Researcher: The target is a DUF4351 domain-containing protein from Cyanophyceae, possibly just one domain of it.

Target sequence: MYVLDIPLIQQIMRWDMTVLRESPWYEEILKEGLQQGLQQGEQQGLQQGLQQGLQQGLQQGLQQGESVLVLRQLTKRFGEIEFSITQKIQKLPTTKLEILGESLLDFSQLQDLIDWLEVH

Starting minibinder: SREELVKEVAEVAMKILKKAGNPEEAAEEQSKFLEKIKSKSLEDQELAVFLLIYALIGLKKISKDPIKRKNLSKLIEELKEVRREIEEAMAQ

Structure prediction before any mutation:
């Protein structure tokens, strides 16, 4: 297994640093290394931001889409639903919307929905 | 399954973002997805469109390129119209 000896490398660089630092080539090497490091850091930050933005968007899209589907199913079964009840359903997290989507199959009347919302 | 749909939409959203510098290429990618989901139930089509709308909104918030942001906005508005068409078809 080959392992770089970082302290040895640092000693070698320190020993020649006076000559190397006064060279026009040394300043160009530092500029190139800094530019590459900033570019890599910017790309990693953008990639992480895109992943987070995509995940948050998908989570919100899922919550919105599922609330619309549940409300459509409830409206088909029980007719128009009171606005205050609709607002409660639209604010449910996705996990509870999924439970409601399954539970509504067993509802016989609108009171079952009201009772469900009071305990969830 | 819903997990498969979410993964598919995530992949399409990234393809659209990659192509968003060219409005015709980005629109073509979106159109291919919309044609692909036609085989699904109207409910699944609506969910897919909701997912893509919000995925593109989330990506637009991070994107700094004004050309990409403009083209994503146009695509998002087109998807909102597609969702309304699906909703109308369900009502009939």
């Amino acid at each position: 297994m080959y392992v770089l000896d970082i302290p040895l490398i640092q000693q070698i660089m320190r020993w020649d640093m006076t000559v190397l630092r006064e060279s026009p080539w040394y300043e160009e090497i530092l500029k190139e290394g800094l530019q590459q490091g900033l570019q890599q850091g910017e790309q990693q930050g953008l990639q992480q931001g895109l992943q987070q933005g995509l995940q948050q968007g998908l989570q919100q899209g899922l919550q919105q889409g599922e609330s619309v589907l549940v409300l459509r199913q409830l409206t088909k079964r029980f007719g128009e639903i009171e606005f205050s009840i609709t607002q409660k359903i639209q604010k449910l997290p996705t996990t509870k919307l999924e439970i409601l989507g399954e539970s509504l199959l067993d509802f016989s009347q609108l009171q079952d929905l009201i009772d469900w919302l009071e305990v969830h | 399954s819903r997990e498969e749909l979410v993964k598919e939409v995530a992949e399409v959203a990234m393809k659209i973002l990659k192509k968003a510098g060219n409005p015709e290429e980005a629109a073509e990618e979106q159109s291919k997805f919309l044609e692909k989901i036609k085989s699904k139930s109207l409910e699944d089509q609506e969910l897919a469109v909701f997912l893509l709308i919000y995925a593109l909104i989330g990506l637009k918030k991070i994107s700094k390129d004004p050309i990409k942001r403009k083209n994503l906005s146009k695509l998002i508005e087109e998807l909102k119209e597609v969702r309304r068409e699906i909703e109308e078809a369900m009502a009939q």

Modeller: All structures and binding changes here are computed predictions, not experimental observations.

Researcher: The first trial makes L17R and L51T in the binder. What happens?

Modeller: The pair is expected to hurt, so the starting design remains the incumbent. The binder adopts a different pose. In its first helix, Leu17 lies against target Leu50, whereas Arg17 meets Leu46. In its third, Leu51 covers target Leu58, Gly61 and Leu62, whereas Thr51 meets Leu54. A charged side chain and a short polar one probably suit this leucine-rich surface poorly.

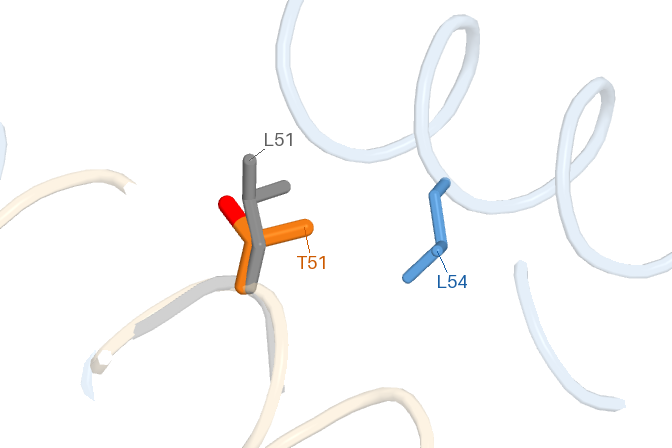
L51T near target Leu54, with the old binder laid onto the new pose; the old side chain is gray, the new one orange and target residues blue. Here and below, any dashes link polar atoms that lie close in one sampled model; the text goes by what most predictions agree on, which may be fewer bonds.

Researcher: What about V6F with M14I, both in the first helix?

Modeller: They are expected to reduce affinity. Val6 touches target Leu58, and the larger Phe6 also reaches Gln59 and Leu62. Position 14 trades target Leu54 for Gln47, Leu50 and Gln51. The pose shifts, and although new contacts form elsewhere, binder Arg2 and Glu46 lose their salt bridges to target Glu66 and Arg72, and Leu17 leaves target Leu50. Those losses may outweigh the gains.

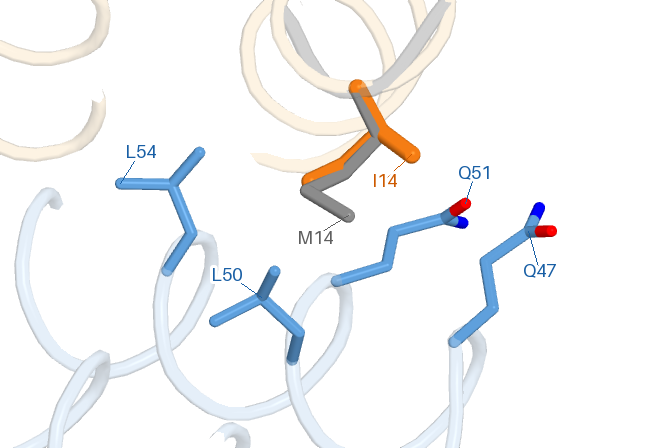
M14I with target Gln47, Leu50, Gln51 and Leu54, the old binder laid onto the new pose.

Researcher: And M14D with L51Y?

Modeller: This is expected to hurt badly. The variant has no reliable placement, so its contacts are unknown. Asp14 would put a charge where methionine meets target Leu54, and Tyr51 might crowd the space by target Gly61 and Leu62. Either could be responsible.

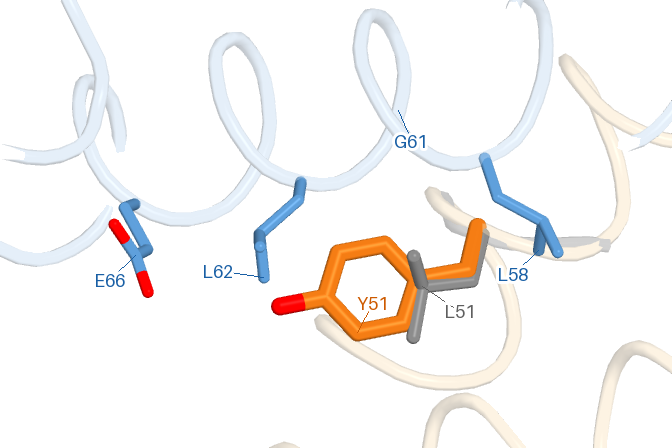
L51Y with target Leu58, Gly61, Leu62 and Glu66, the variant laid onto the earlier pose.

Researcher: How do E46D and L59F fare, in the third helix?

Modeller: They are expected to reduce affinity sharply, and the binding arrangement becomes uncertain. In the incumbent, Glu46 pairs with target Arg72, and Leu59 rests on target Leu50 and Leu54. Aspartate keeps the charge but may fall short of the arginine, while a rigid phenyl ring may fit poorly between the leucines.

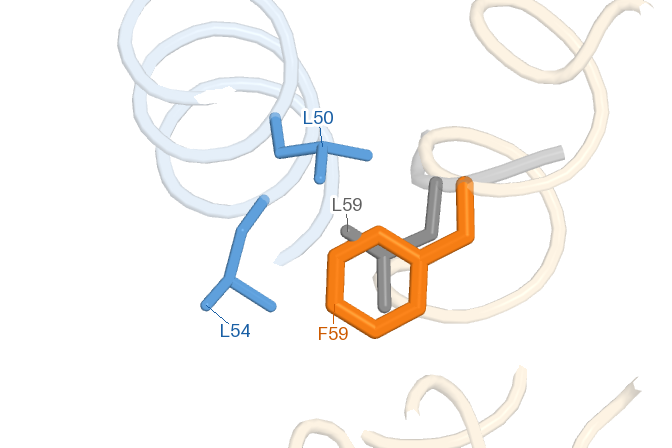
L59F beside target Leu50 and Leu54, the variant laid onto the earlier pose.

Researcher: What if the same positions take E46Q and L59Y?

Modeller: That too is expected to hurt greatly, with no dependable pose. Glutamine keeps glutamate's length but cannot form a salt bridge with target Arg72, and tyrosine brings another ring to the leucine patch. Both trials change both positions, so the causes remain entangled.

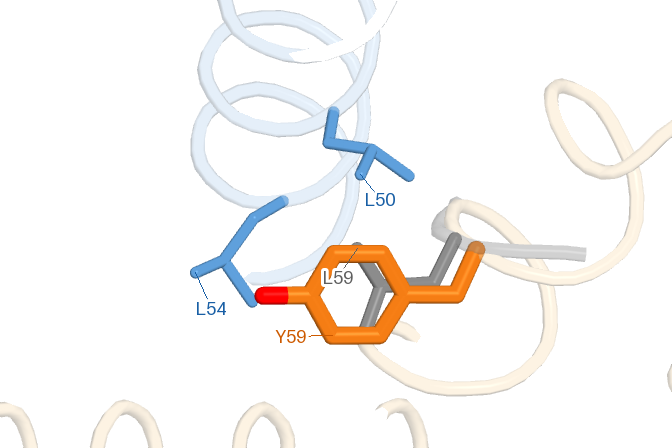
L59Y beside target Leu50 and Leu54, the variant laid onto the earlier pose.

Researcher: What comes of A10S with L51M?

Modeller: These are expected to enhance affinity substantially, and both carry forward into a new incumbent. Ser10, in the first helix, only grazes target Leu54 and Leu58, as alanine does. Met51 keeps leucine's contacts with target Gly61 and Leu62 but gives up Leu58. Flexible, nonpolar methionine may settle over the glycine better than threonine, tyrosine or leucine. Still, the contacts don't explain so large a gain, and neither edit can take sole credit.

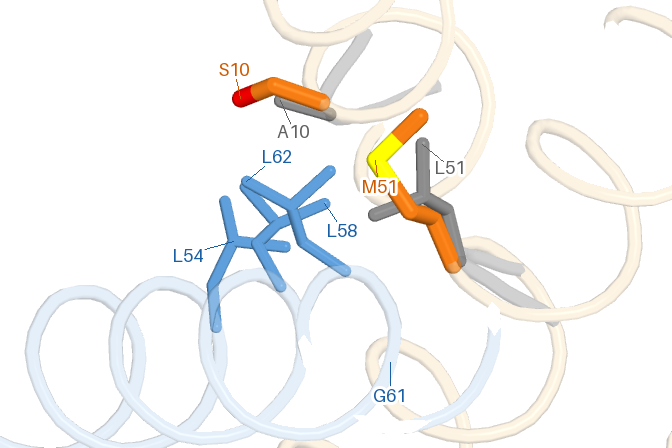
L51M and A10S with target Leu54, Leu58, Gly61 and Leu62.

Researcher: Next come E43V and L47S, in the third helix.

Modeller: Together they are expected to hurt severely, leaving the binder's position unresolved. In the incumbent, Glu43 leans on target Leu69, and Leu47 covers target Leu62 and Gly65. Small, polar serine probably cannot fill that space, and valine has less reach than glutamate and favors helices less.

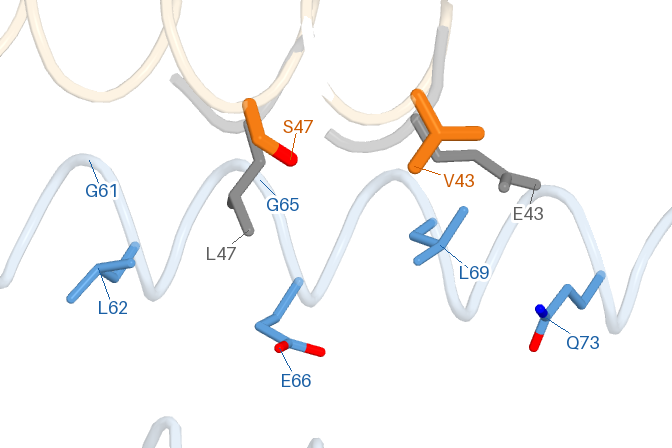
L47S and E43V with target Leu62, Gly65, Glu66 and Leu69.

Researcher: And E46M with L47A?

Modeller: Affinity is expected to fall steeply, and again no trustworthy pose emerges. Met46 has no charge to offer target Arg72, and Ala47 lacks most of the side chain that covers target Leu62 and Gly65. Plausibly both ionic and hydrophobic contact suffer.

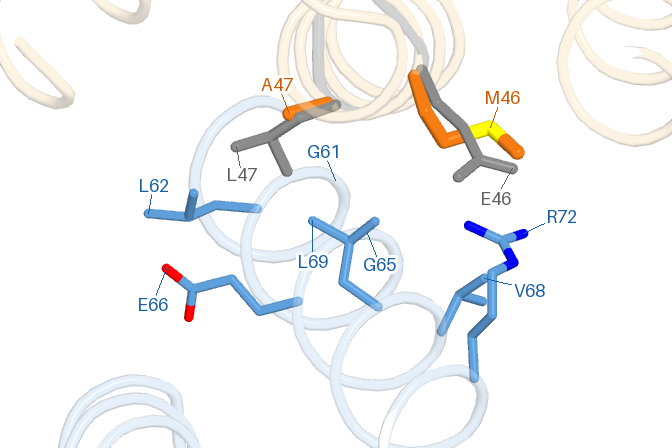
L47A and E46M with target Leu62, Gly65, Leu69 and Arg72, the variant laid onto the earlier pose.

Researcher: What do Y54G and G58Y do, a helical turn apart?

Modeller: The swap is expected to hurt a great deal. Binder Tyr54 lies across target Gly57, Gln60, Gly61 and Gln64, while Gly54 only brushes Gly57. Tyr58 does rest on target Gly53, which the binder's glycine hardly reaches. But the pose shifts: binder Met14 gains target Leu50, while binder Leu47, Met51 and Leu59 lose target Leu62, Gly61 and Leu50 respectively. Glycines leave the target's backbone exposed, a flat bed for a ring, yet the relocated ring apparently cannot compensate.

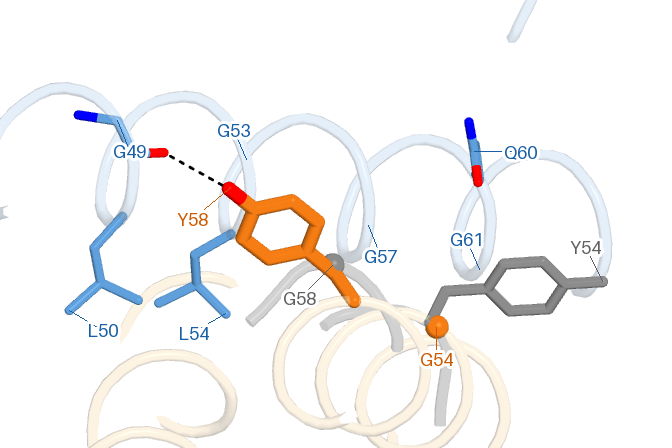
Y54G and G58Y with target Gly53, Gly57, Gln60 and Gly61.

Researcher: How about Y54F with I62V?

Modeller: These are expected to reduce affinity greatly, with no settled pose. Phe54 lacks the hydroxyl, which may suit the neighboring target glutamines, though no hydrogen bond is evident there. Valine shortens binder Ile62, which sits against target Gly49 and Leu50. Either trim could matter.

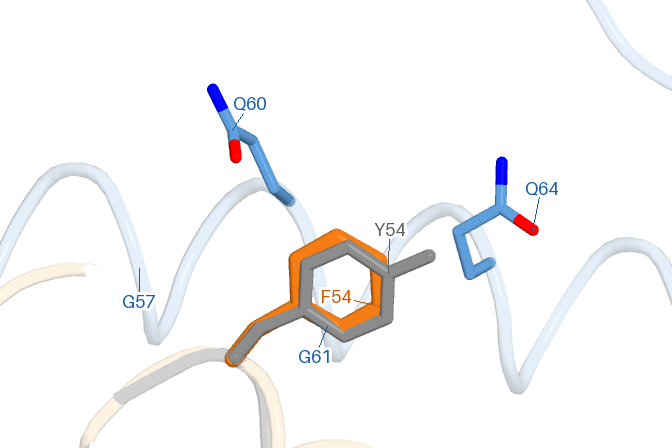
Y54F with target Gly57, Gln60, Gly61 and Gln64, the variant laid onto the earlier pose.

Researcher: And V9M with Y54Q?

Modeller: The combination is expected to hurt heavily, and the binder cannot be placed with confidence. Methionine may be too long where Val9, in the first helix, meets target Leu58. Gln54 offers polarity but no broad, flat face to lay over target Gly57 and Gly61.

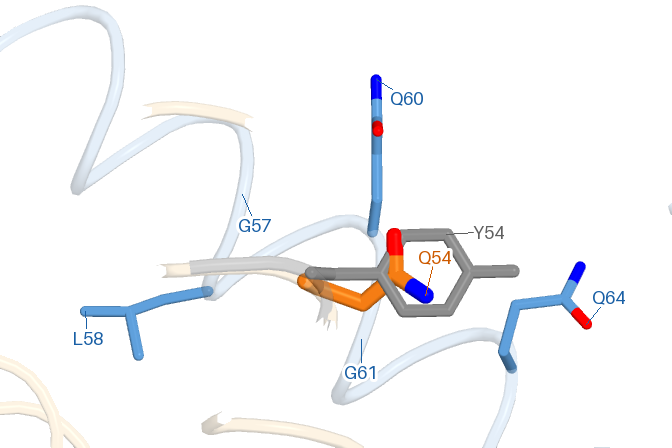
Y54Q with target Gly57, Gln60, Gly61 and Gln64, the variant laid onto the earlier pose.

Researcher: What happens with L47M and L59F?

Modeller: They are expected to reduce affinity markedly. Met47 keeps target Leu62 and Gly65 and adds Glu66, while Phe59 holds target Leu54 but loses Leu50. Every trial with a ring at binder position 59 so far fares poorly, which suggests leucine fits better, though methionine may share the blame here.

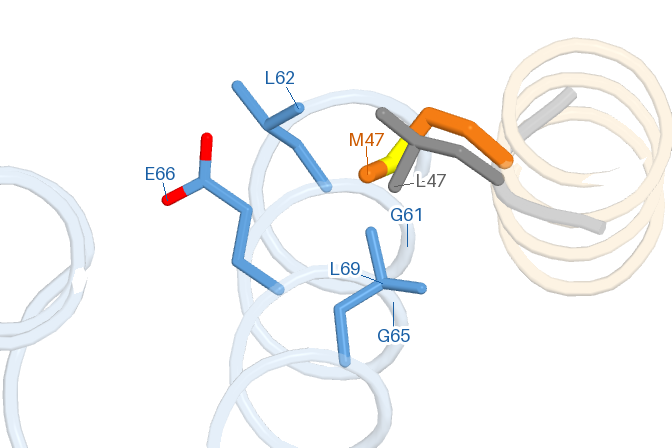
L47M with target Leu62, Gly65, Glu66 and Leu69.

Researcher: What of A55L with M90L?

Modeller: This pair is expected to hurt considerably and yields no credible pose. Binder Ala55 sits against target Leu58, where a larger side chain might push the helices apart. Met90, in the fourth helix, lies against target Arg72, and leucine may not match its reach.

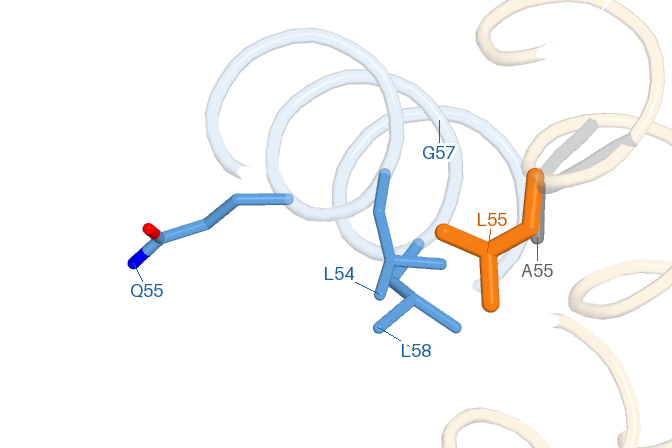
A55L with target Leu54, Gln55, Gly57 and Leu58, the variant laid onto the earlier pose.

Researcher: And F50Y with M90Y?

Modeller: They are expected to help, and both join the incumbent. Tyr50, in the third helix, keeps phenylalanine's contacts with target Gln64, Gly65 and Val68, and Tyr90 stays against target Arg72. Binder Leu47 trades target Leu62 for Glu66 and Leu69, and binder Arg83 is no longer close to the like-charged Arg72. Reduced repulsion could contribute, as could an aromatic ring beside the arginine's positive charge, but the two edits' shares are unknown.

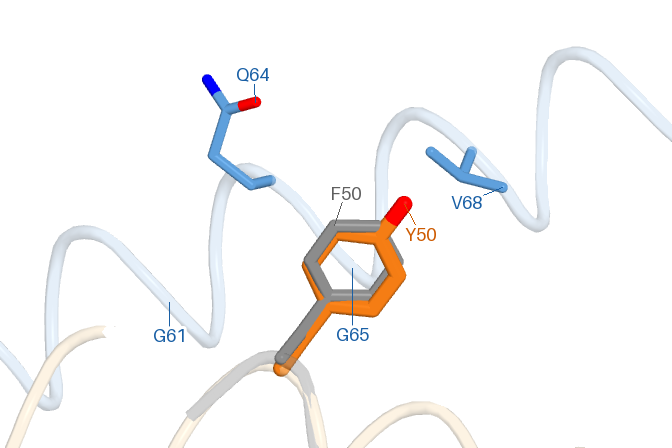
F50Y with target Gly61, Gln64, Gly65 and Val68.

Researcher: What follows from Y50F with Y54L?

Modeller: These are expected to reduce affinity strongly. The binder moves to another site, with Phe50 on target Tyr26, Glu27 and Leu30, and Leu54 on target Leu30. Phenylalanine at 50 is compatible with the original site in earlier designs, so losing the Tyr54 ring is the likelier cause.

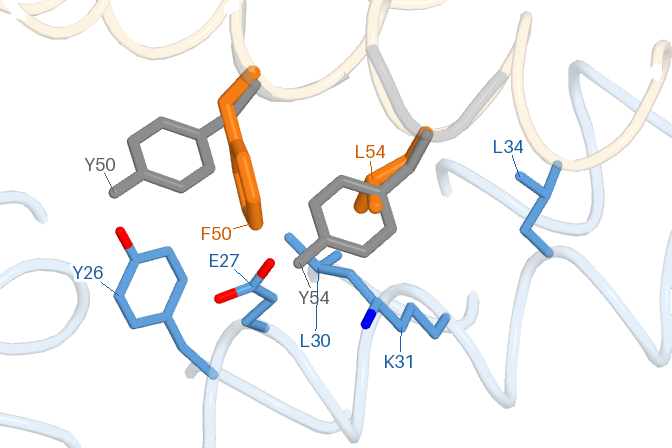
Y50F and Y54L with target Tyr26, Glu27 and Leu30, the old binder laid onto the new pose.

Researcher: How do E43D and L47A turn out?

Modeller: They are expected to hurt badly. Asp43 still touches target Leu69, but Ala47 makes no lasting contact, whereas leucine covers target Gly65, Glu66 and Leu69. Binder Arg2 also loses its salt bridge to target Glu98. The gap at 47 seems the likelier problem, in keeping with the other trials that shrink it.

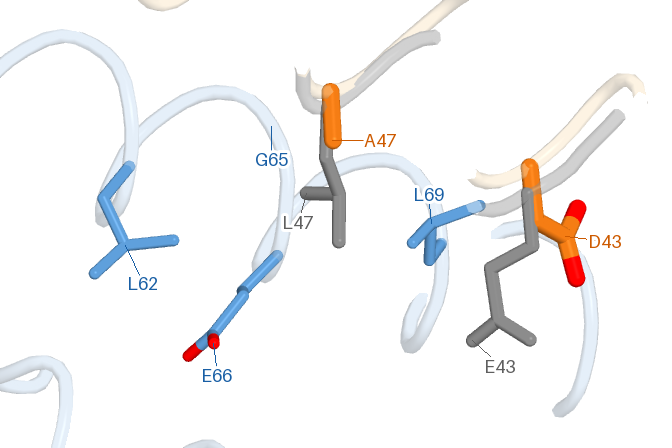
L47A and E43D with target Leu62, Gly65, Glu66 and Leu69.

Researcher: And S10Y with Y50F?

Modeller: Those are expected to reduce affinity by a wide margin. Tyr10 presses on target Leu54 and Leu58, which serine only skims. Phe50 retains target Gln64, Gly65 and Val68 and adds Gly61. The added contacts don't explain the loss, though crowding at position 10 or the missing hydroxyl at 50 might.

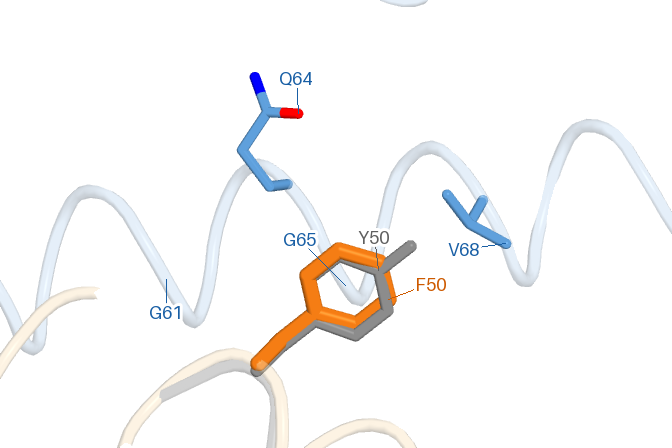
Y50F with target Gly61, Gln64, Gly65 and Val68.

Researcher: Which design is best overall?

Modeller: The incumbent carrying A10S, F50Y, L51M and M90Y. It is expected to bind much more strongly than the start, and its interface is confidently predicted.

Final sequence: SREELVKEVSEVAMKILKKAGNPEEAAEEQSKFLEKIKSKSLEDQELAVYMLIYALIGLKKISKDPIKRKNLSKLIEELKEVRREIEEAYAQ

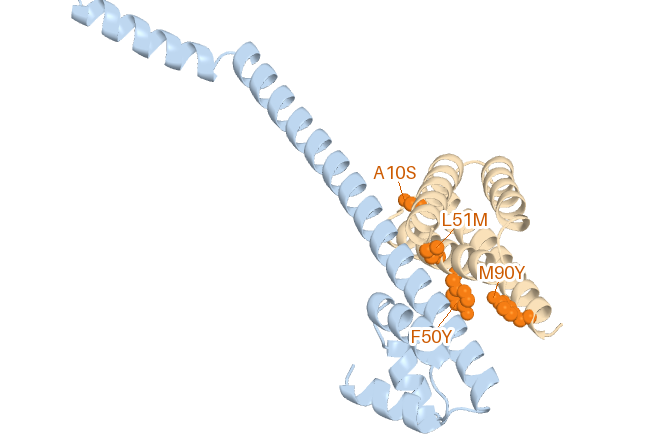
The final complex, with the target pale blue, the binder pale orange and side chains that differ from the start as orange spheres.

Researcher: So what does this target want from a binder?

Modeller: The predictions favor close-fitting cover of its helical stripe of leucines and glycines, mainly by the binder's third helix. That means tyrosines at binder positions 50 and 54 over the glycines and glutamines, flexible methionine at 51, and aliphatic Leu47, Leu59 and Ile62. Val9, Met14 and Leu17 add nonpolar support, while positions 10 and 55 seem best kept small.

At the edge, they favor binder Arg2 pairing with target Glu66 and Glu98, Glu43 against target Leu69, and Glu46 and Tyr90 beside target Arg72. They argue against replacing Tyr54 or Glu46, shrinking Leu47, putting rings at 51 or 59, and placing charges against the target's leucines. Because the edits come in pairs, each single-position preference remains an inference.